The target was Single-stranded DNA binding protein Ssb-like OB fold domain-containing protein.

Target sequence: MTIEDAKNQRSDITLQGTIEEKGEPRTVNTKYGETQVCDSYLKDETGRIKLTLWGEDIEKVKNGDTVSIQGAYTTTFRNEVQLNVPKKNGKLEVISN

Starting antibody Fv, numbered sequentially along each chain: VH: QVQLQHSGGGLEQPGGSLRISCAASGFTSSNYDDSWVRQAPGKGLQWVSTILSSDGSTHYADSVRGRFTVSRDTSKNMVYLQMNSLRVEDTALYYCVKEDPLEDFWGQGTLVTVSS VL: DIQMTQSPATLSVSPGETVTLSCRASQSVGNGLAWYRHKAGQAPMILVSGLHPEASGAPARFSGSGYGTEFTLTITSLQSEDFAVYYCLQIYTNFETFGQGTKVEVK

A model of the two together, with the target as the first chain:
Amino acid sequence: MTIEDAKNQRSDITLQGTIEEKGEPRTVNTKYGETQVCDSYLKDETGRIKLTLWGEDIEKVKNGDTVSIQGAYTTTFRNEVQLNVPKKNGKLEVISN
Amino acid sequence: QVQLQHSGGGLEQPGGSLRISCAASGFTSSNYDDSWVRQAPGKGLQWVSTILSSDGSTHYADSVRGRFTVSRDTSKNMVYLQMNSLRVEDTALYYCVKEDPLEDFWGQGTLVTVSS
Amino acid sequence: DIQMTQSPATLSVSPGETVTLSCRASQSVGNGLAWYRHKAGQAPMILVSGLHPEASGAPARFSGSGYGTEFTLTITSLQSEDFAVYYCLQIYTNFETFGQGTKVEVK
Repeated sequence: MTIEDAKNQRSDITLQGTIEEKGEPRTVNTKYGETQVCDSYLKDETGRIKLTLWGEDIEKVKNGDTVSIQGAYTTTFRNEVQLNVPKKNGKLEVISN
Repeated sequence: QVQLQHSGGGLEQPGGSLRISCAASGFTSSNYDDSWVRQAPGKGLQWVSTILSSDGSTHYADSVRGRFTVSRDTSKNMVYLQMNSLRVEDTALYYCVKEDPLEDFWGQGTLVTVSS
Repeated sequence: DIQMTQSPATLSVSPGETVTLSCRASQSVGNGLAWYRHKAGQAPMILVSGLHPEASGAPARFSGSGYGTEFTLTITSLQSEDFAVYYCLQIYTNFETFGQGTKVEVK
């Protein structure tokens, strides 16, 4: 599906796109302990969506990488739809650089 | 260690003005929005205003729009709320809040009392 | 404007019980809803965010559920610190809205 399609879908999101505007990692506390997060954007021909990178995924990707995402979900904060890839049942893979 | 330190509260008369502020320290990120939330005596929490980290836009509750101005000085890690044309119903404990989708941080609050 | 309505207004329960608190939005807020616990004399503490359903630092006994207009907070095995006022907050828009609160008090 495209990014524009994904913005209208709650969960079970599968898409591809190019990473841009990867930010600095920061540490957050979760109910599963401390982990790192990093803000970024995922872009395709239909637009872009904020993508939160978690844990090991942060070091997998850099700006300009094309990634494949499976099992993602969306959230909305202050009128901005954001994409998240959960560690359980979610997957992010680099497919070209 | 993350801290939000309030200052500037106090007593004012209706129609008066007051500026309250919040000093941030220990933050390693600038991705947080800055919000003001208040609680009047015996009442619940009420959102007052937010300045977004993304574009610097400001947003206000209807009850304060046109009277209050939120601002920040990122070089000093300060957030301000300028309160003009104060009313008795503005009497509250005012919290500064740094927030994003994942977490938030609250100051201890500063009391603003508006009374003739 | 989006209005958030909490129920019940007050809940009297014993320690160790399981409770469910409700929050209704006047229009859809998707999953842009968070729950807070507010103990007297302290700043509010975020418990659950729909933006990150399992990523809050709050104890596991707090769980949130819902989407759109109907939301619940479930607290299992109430502890002494859980006797407080609870708020829902919509963060879906740039104009945040708290519910009026639910007071959870000891029976």

All structures and binding effects were computed, not measured.

The first step changed heavy T to D at position 50, light P to K at position 53 and light T to Q at position 93. Predicted binding was far worse than that of the parent sequence, here the starting design. The original residues had only grazed target R78, Y73 and N79. The variant could not be placed reliably, so no contact explained the loss.

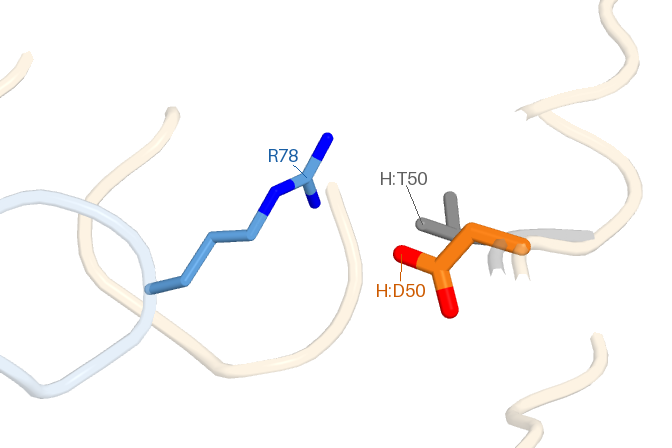
Heavy T to D at position 50, overlaid on the parent pose near target R78, with old side chains gray, new ones orange and target residues blue. These views use one predicted model apiece and draw its polar contacts as dashes; the discussion ignores those that don't recur across predictions.

The second step changed heavy E to D at position 99, light H to Y at position 52 and light E to D at position 96. This was a large predicted gain for binding, and the variant became the parent sequence. Both shortened acids kept their salt bridges to target R78. Light H52 had rested against target W54; tyrosine did too, while also hydrogen bonding to target T52, Q82 and N84. A longer aromatic side chain with a polar tip plausibly suited this mixed surface, although its contribution was not isolated.

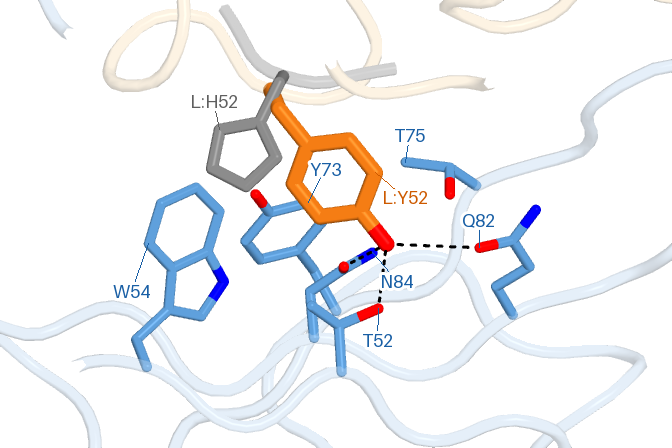
Light H to Y at position 52, with target T52, W54, Q82 and N84.

Next came heavy L to F at positions 52 and 102, with light T to V at position 93. Against the target, the modelled variant performed worse than the parent sequence. Heavy F52 still lay against target R78, and light position 93 stayed peripheral. Heavy F102 added target T52 to leucine's contacts with V37 and W54. However, light Y52 lost its hydrogen bonds to target T52 and Q82, and heavy Y32 its bond to target R26, suggesting that added bulk disturbed neighboring interactions.

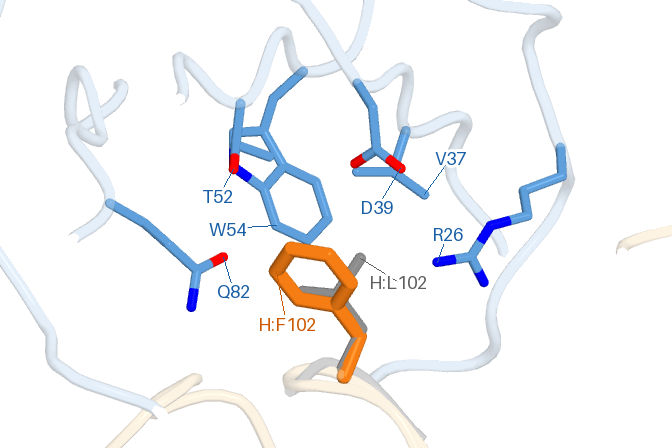
Heavy L to F at position 102, with target V37, T52 and W54.

Step four changed the light chain: E to L at position 54, S to P at position 56 and D to H at position 96. Binding-wise, the variant was predicted to be severely impaired. No dependable complex emerged. In the parent sequence, light E54 and S56 had made backbone hydrogen bonds with target K31, and light D96 a salt bridge with target R78. Proline lacks a backbone NH and histidine lacks a negative charge, so either could have contributed.

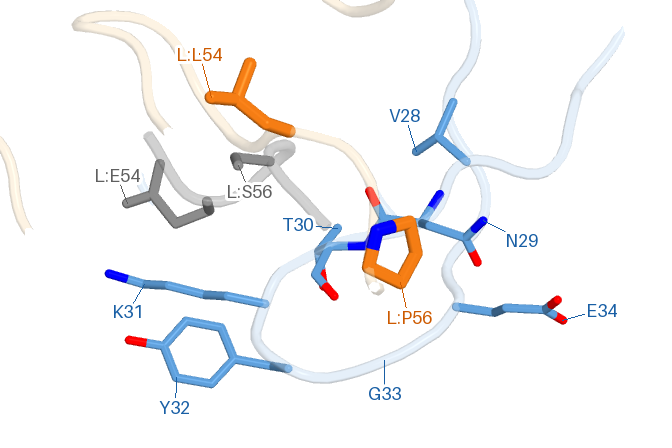
Light E to L at position 54 and S to P at position 56, overlaid on the parent pose near target N29, T30 and K31.

Step five also changed the light chain: L to G at position 51, Y to W at position 52 and N to F at position 94. Predicted binding fell far below that of the parent sequence. The binding orientation was again uncertain. Glycine removed the side chain that had covered target T75 and F77, and tryptophan removed the hydroxyl of light Y52, both plausible costs. Light N94 had made little contact.

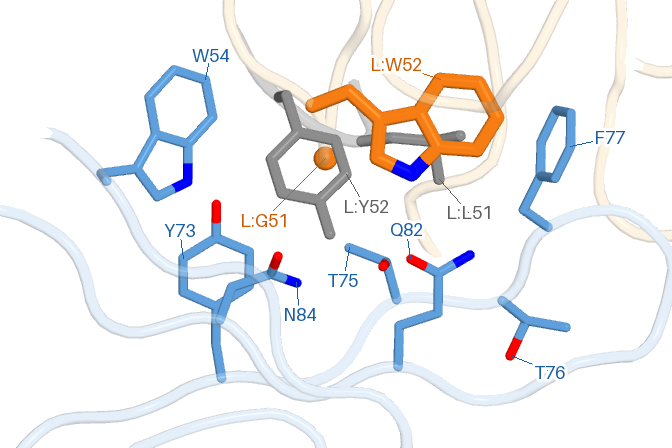
Light L to G at position 51 and Y to W at position 52, overlaid on the parent pose near target W54, T75 and F77.

Step six substituted three residues in heavy CDR3: D to L at position 99, D to G at position 100 and L to I at position 102. The combination was a predicted loss for binding. Heavy L99 exchanged the salt bridge to target R78 for contact with F77, and heavy I102 additionally reached target V28. Both heavy D100 and the unchanged E103 lost their salt bridges to target R26. The extra nonpolar contact apparently did not repay the lost charge pairing.

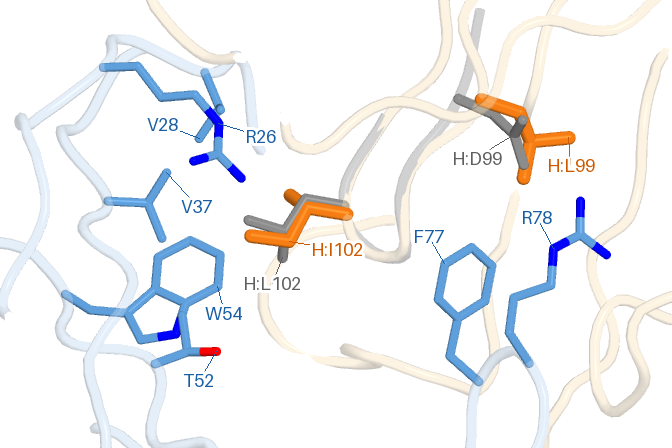
Heavy D to L at position 99 and L to I at position 102, with target V28, W54, F77 and R78.

Step seven combined heavy L to E at position 52, light L to Y at position 51 and light S to K at position 56. The variant was predicted to perform far worse against the target than the parent sequence. Light Y51 retained contact with target T75 and F77 and gained a backbone hydrogen bond to Y73, but the binder shifted. Light K56 lost the backbone bond to target K31. Heavy E52 scarcely reached target R78, where leucine had packed: a nearby opposite charge did not guarantee a salt bridge.

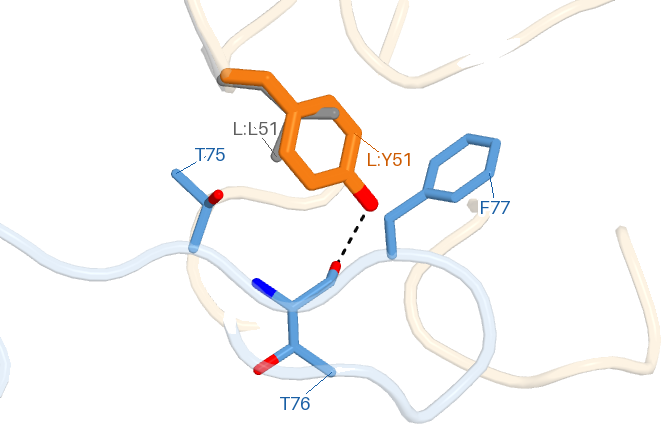
Light L to Y at position 51, with target T75, T76 and F77.

Step eight introduced heavy D to K at position 33, heavy L to F at position 102 and light Y to E at position 52. Modelled binding was greatly impaired. No trustworthy arrangement was found. Lysine put a positive charge where heavy D33 had paired with target R78, probably causing repulsion, while glutamate removed the ring that light Y52 had laid against target W54.

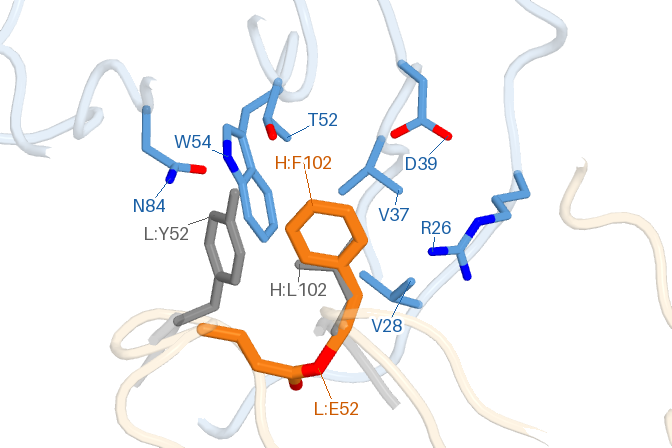
Heavy L to F at position 102 and light Y to E at position 52, with target V37, T52, W54 and N84.

Step nine changed heavy P to T at position 101, heavy L to S at position 102 and light Y to T at position 92. Binding was predicted to be worse than that of the parent sequence. Heavy T101 and S102 gained hydrogen bonds to target Q82 and R26, respectively, but S102 no longer covered target W54. Light T92 kept its backbone bonds to target R78 and N79 while losing contact with T76. Light Y52 also lost its bonds to target T52 and Q82. The new polar contacts seemed a poor exchange.

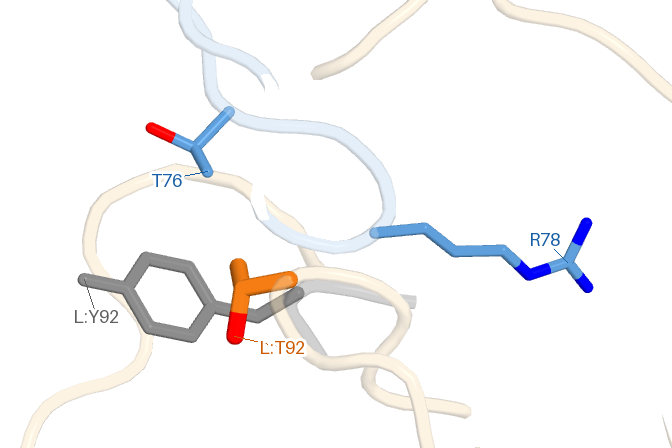
Light Y to T at position 92, with target T76 and R78.

Step ten combined heavy S to Y at position 35, light P to M at position 53 and light N to S at position 94. Together they were a large computed loss for binding. Yet each previously marginal position gained a contact: heavy Y35 with target R78, light M53 with target Y73, and light S94, through a hydrogen bond, with target N79. Only heavy E103's contact with target V28 disappeared, leaving the size of the loss unexplained.

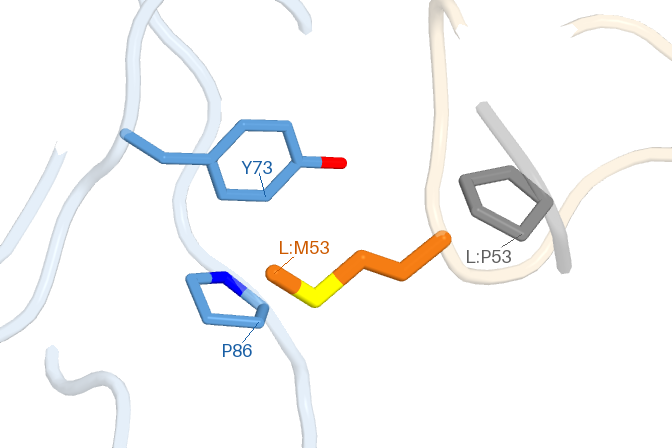
Light P to M at position 53, with target Y73 and P86.

Step eleven changed heavy N to S at position 31, heavy L to Y at position 52 and light N to S at position 94. Against the target, predicted performance was far below that of the parent sequence. Heavy position 31 still only brushed target D39, and heavy Y52 lay against target R78 as leucine had. Light S94 again bonded to target N79, and heavy E103 again left target V28. These modest changes offered no clear explanation.

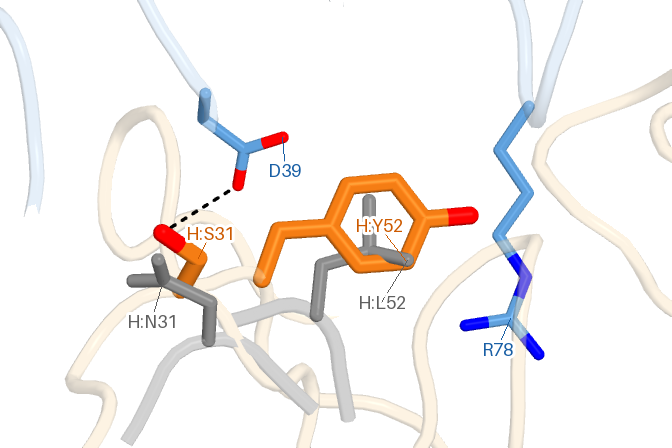
Heavy N to S at position 31 and L to Y at position 52, with target D39 and R78.

Step twelve introduced heavy D to I at position 99, light A to L at position 55 and light I to M at position 91. Binding-wise, the prediction was essentially unchanged, and the parent sequence was retained. Heavy I99 gave up the salt bridge to target R78, while light M91 preserved contact with target F77 and the backbone bond to R78. Light L55 packed against target T30 and W54, which alanine had only skimmed, and light T93 gained a backbone bond to R78. These gains may have offset the missing charge.

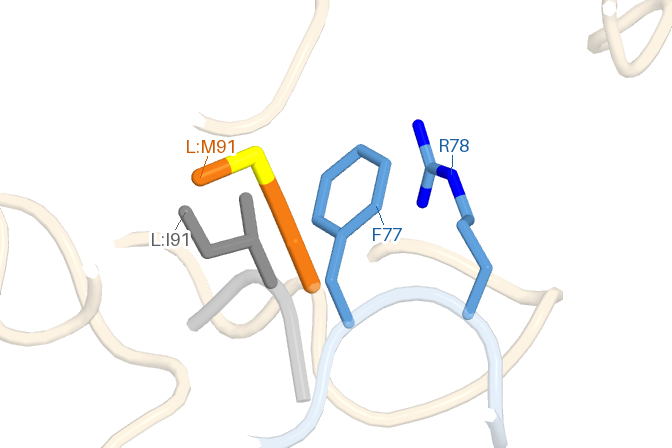
Light I to M at position 91, with target F77 and R78.

Step thirteen changed heavy S to D at position 35, heavy L to V at position 102 and light N to D at position 31. Predicted binding was better than that of the parent sequence, and all three substitutions were carried forward. Heavy D35 turned a marginal contact into a salt bridge with target R78. Light D31 stayed against target T75 and added a salt bridge to R10. Heavy V102 kept target W54 but released V37. The new charge pairs plausibly drove the gain, despite heavy D100 now lying near the like-charged target D39.

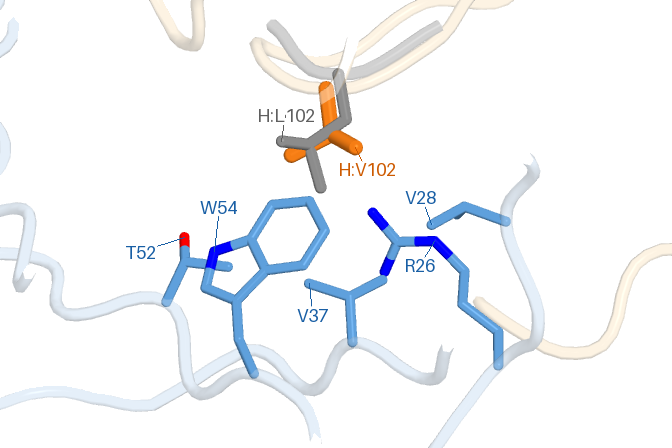
Heavy L to V at position 102, with target V37, T52 and W54.

Step fourteen combined heavy D to T at position 33, light D to Q at position 31 and light Y to D at position 52. This was a large predicted loss for binding. The first two substitutions removed salt bridges to target R78 and R10, respectively. Light D52 hardly reached target W54 and lost tyrosine's hydrogen bonds to T52 and N84. With several sites weakened together, no single cause could be assigned.

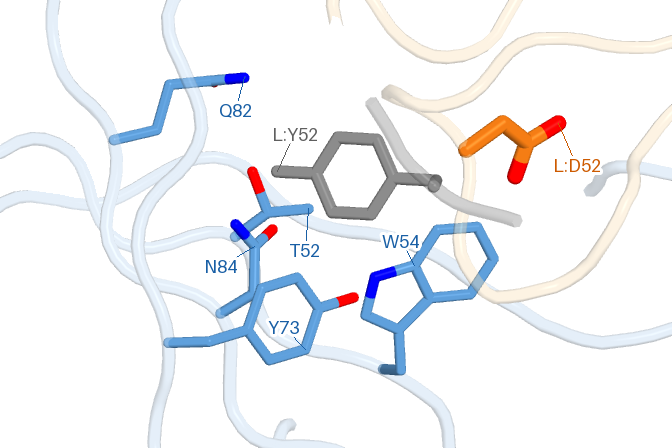
Light Y to D at position 52, with target T52, W54 and N84.

Step fifteen changed heavy Y to I at position 32, heavy D to E at position 33 and light L to Q at position 51. In the model, the variant performed far worse against the target than the parent sequence. Heavy E33 kept the salt bridge to target R78 and reached F77. Light Q51 retained target F77, adding contact with T75 and a hydrogen bond to the T76 backbone. Heavy I32, however, lost tyrosine's hydrogen bond to target R26. That loss, or placing polar groups against the F77 ring, may have been costly.

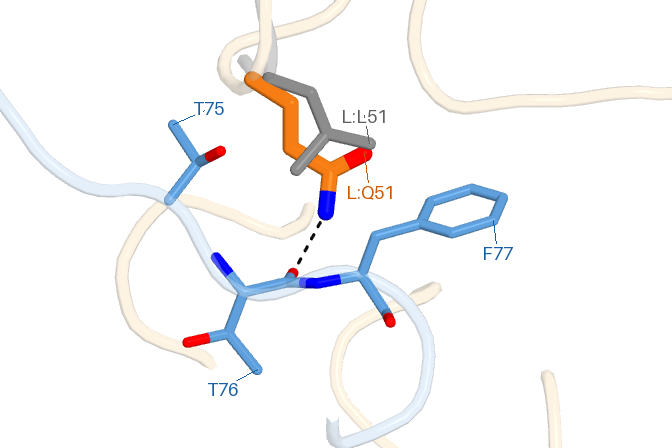
Light L to Q at position 51, with target T75, T76 and F77.

Step sixteen introduced heavy Y to K at position 32, light Y to K at position 52 and light Y to I at position 92. Binding-wise, the variant was predicted to be impaired. Light I92 preserved tyrosine's contacts, making the lysines likelier causes. Heavy K32 replaced a hydrogen bond to target R26 with a nearby like charge, and light K52 lost its contacts with target T52, W54 and N84.

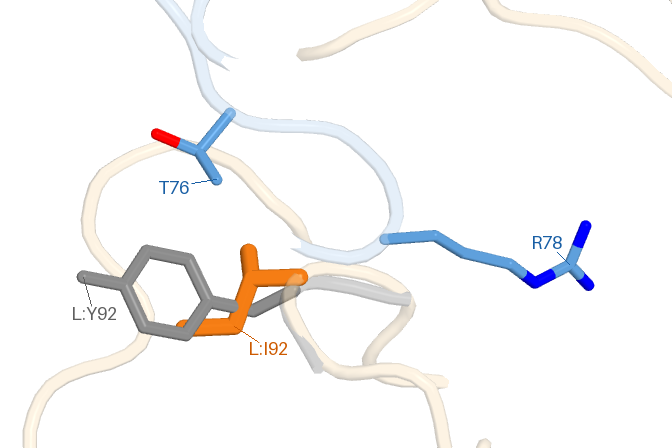
Light Y to I at position 92, with target T76 and R78.

Step seventeen changed heavy T to W at position 50, heavy D to E at position 99 and light E to K at position 54. Computed binding was far worse than that of the parent sequence. Heavy W50 still contacted target R78, and heavy E99 kept its salt bridge there while reaching F77. Light K54 lost glutamate's glancing contacts with target K31 and K87, and its loop rearranged: light A55 left target W54, and light S56 moved its backbone bond from target K31 to N29. Charge reversal near those lysines may have displaced the loop.

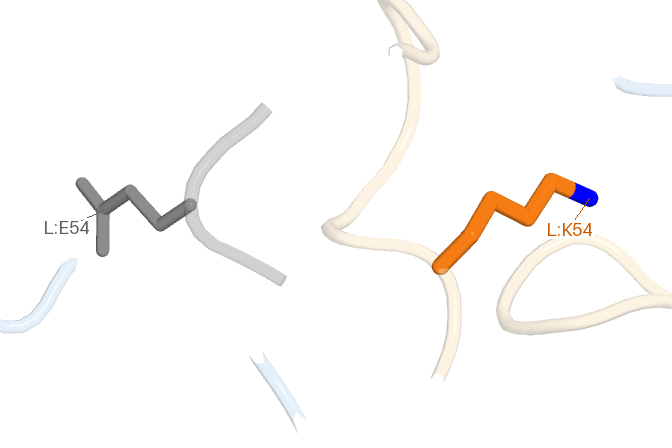
Light E to K at position 54, with the parent binder overlaid on the new pose and no target residue close enough to show.

The best design came from step thirteen. It carried heavy D35, D99 and V102 with light D31, Y52 and D96, had a confidently modelled interface, and was predicted to bind far better than the starting design.

Final sequence: VH: QVQLQHSGGGLEQPGGSLRISCAASGFTSSNYDDDWVRQAPGKGLQWVSTILSSDGSTHYADSVRGRFTVSRDTSKNMVYLQMNSLRVEDTALYYCVKDDPVEDFWGQGTLVTVSS VL: DIQMTQSPATLSVSPGETVTLSCRASQSVGDGLAWYRHKAGQAPMILVSGLYPEASGAPARFSGSGYGTEFTLTITSLQSEDFAVYYCLQIYTNFDTFGQGTKVEVK

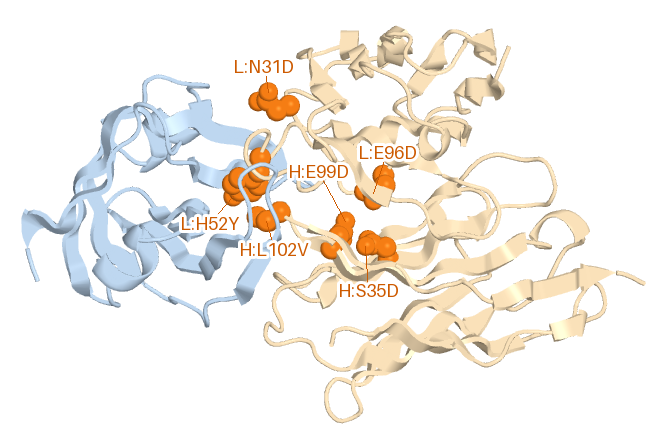
The final complex, with the target pale blue, the binder pale orange and side chains differing from the start as orange spheres.

Overall, the predictions favored acidic side chains facing the target's arginines. Target R78 paired with aspartates at heavy 33, 35 and 99 and light 96, although heavy 99 proved replaceable in one combination. Target R26 paired with heavy D100 and E103 and hydrogen bonded to heavy Y32, while target R10 paired with light D31.

Around target W54, the predictions favored tyrosine at light 52, with its ring for packing and its hydroxyl for nearby polar groups, and a compact aliphatic residue such as valine at heavy 102. Target F77 was covered by nonpolar heavy P101 and light L51 and I91. Backbone hydrogen bonds tied light 91 and 92 to the target's R78 and N79 loop, and light S56 to target K31.

The predictions disfavored variants with lysines near the target's basic residues, larger aromatics around target R78 or at heavy 102, or a replacement for light Y52. Because substitutions always came in groups, these preferences remained inferences, and added contacts alone were a poor guide to predicted binding.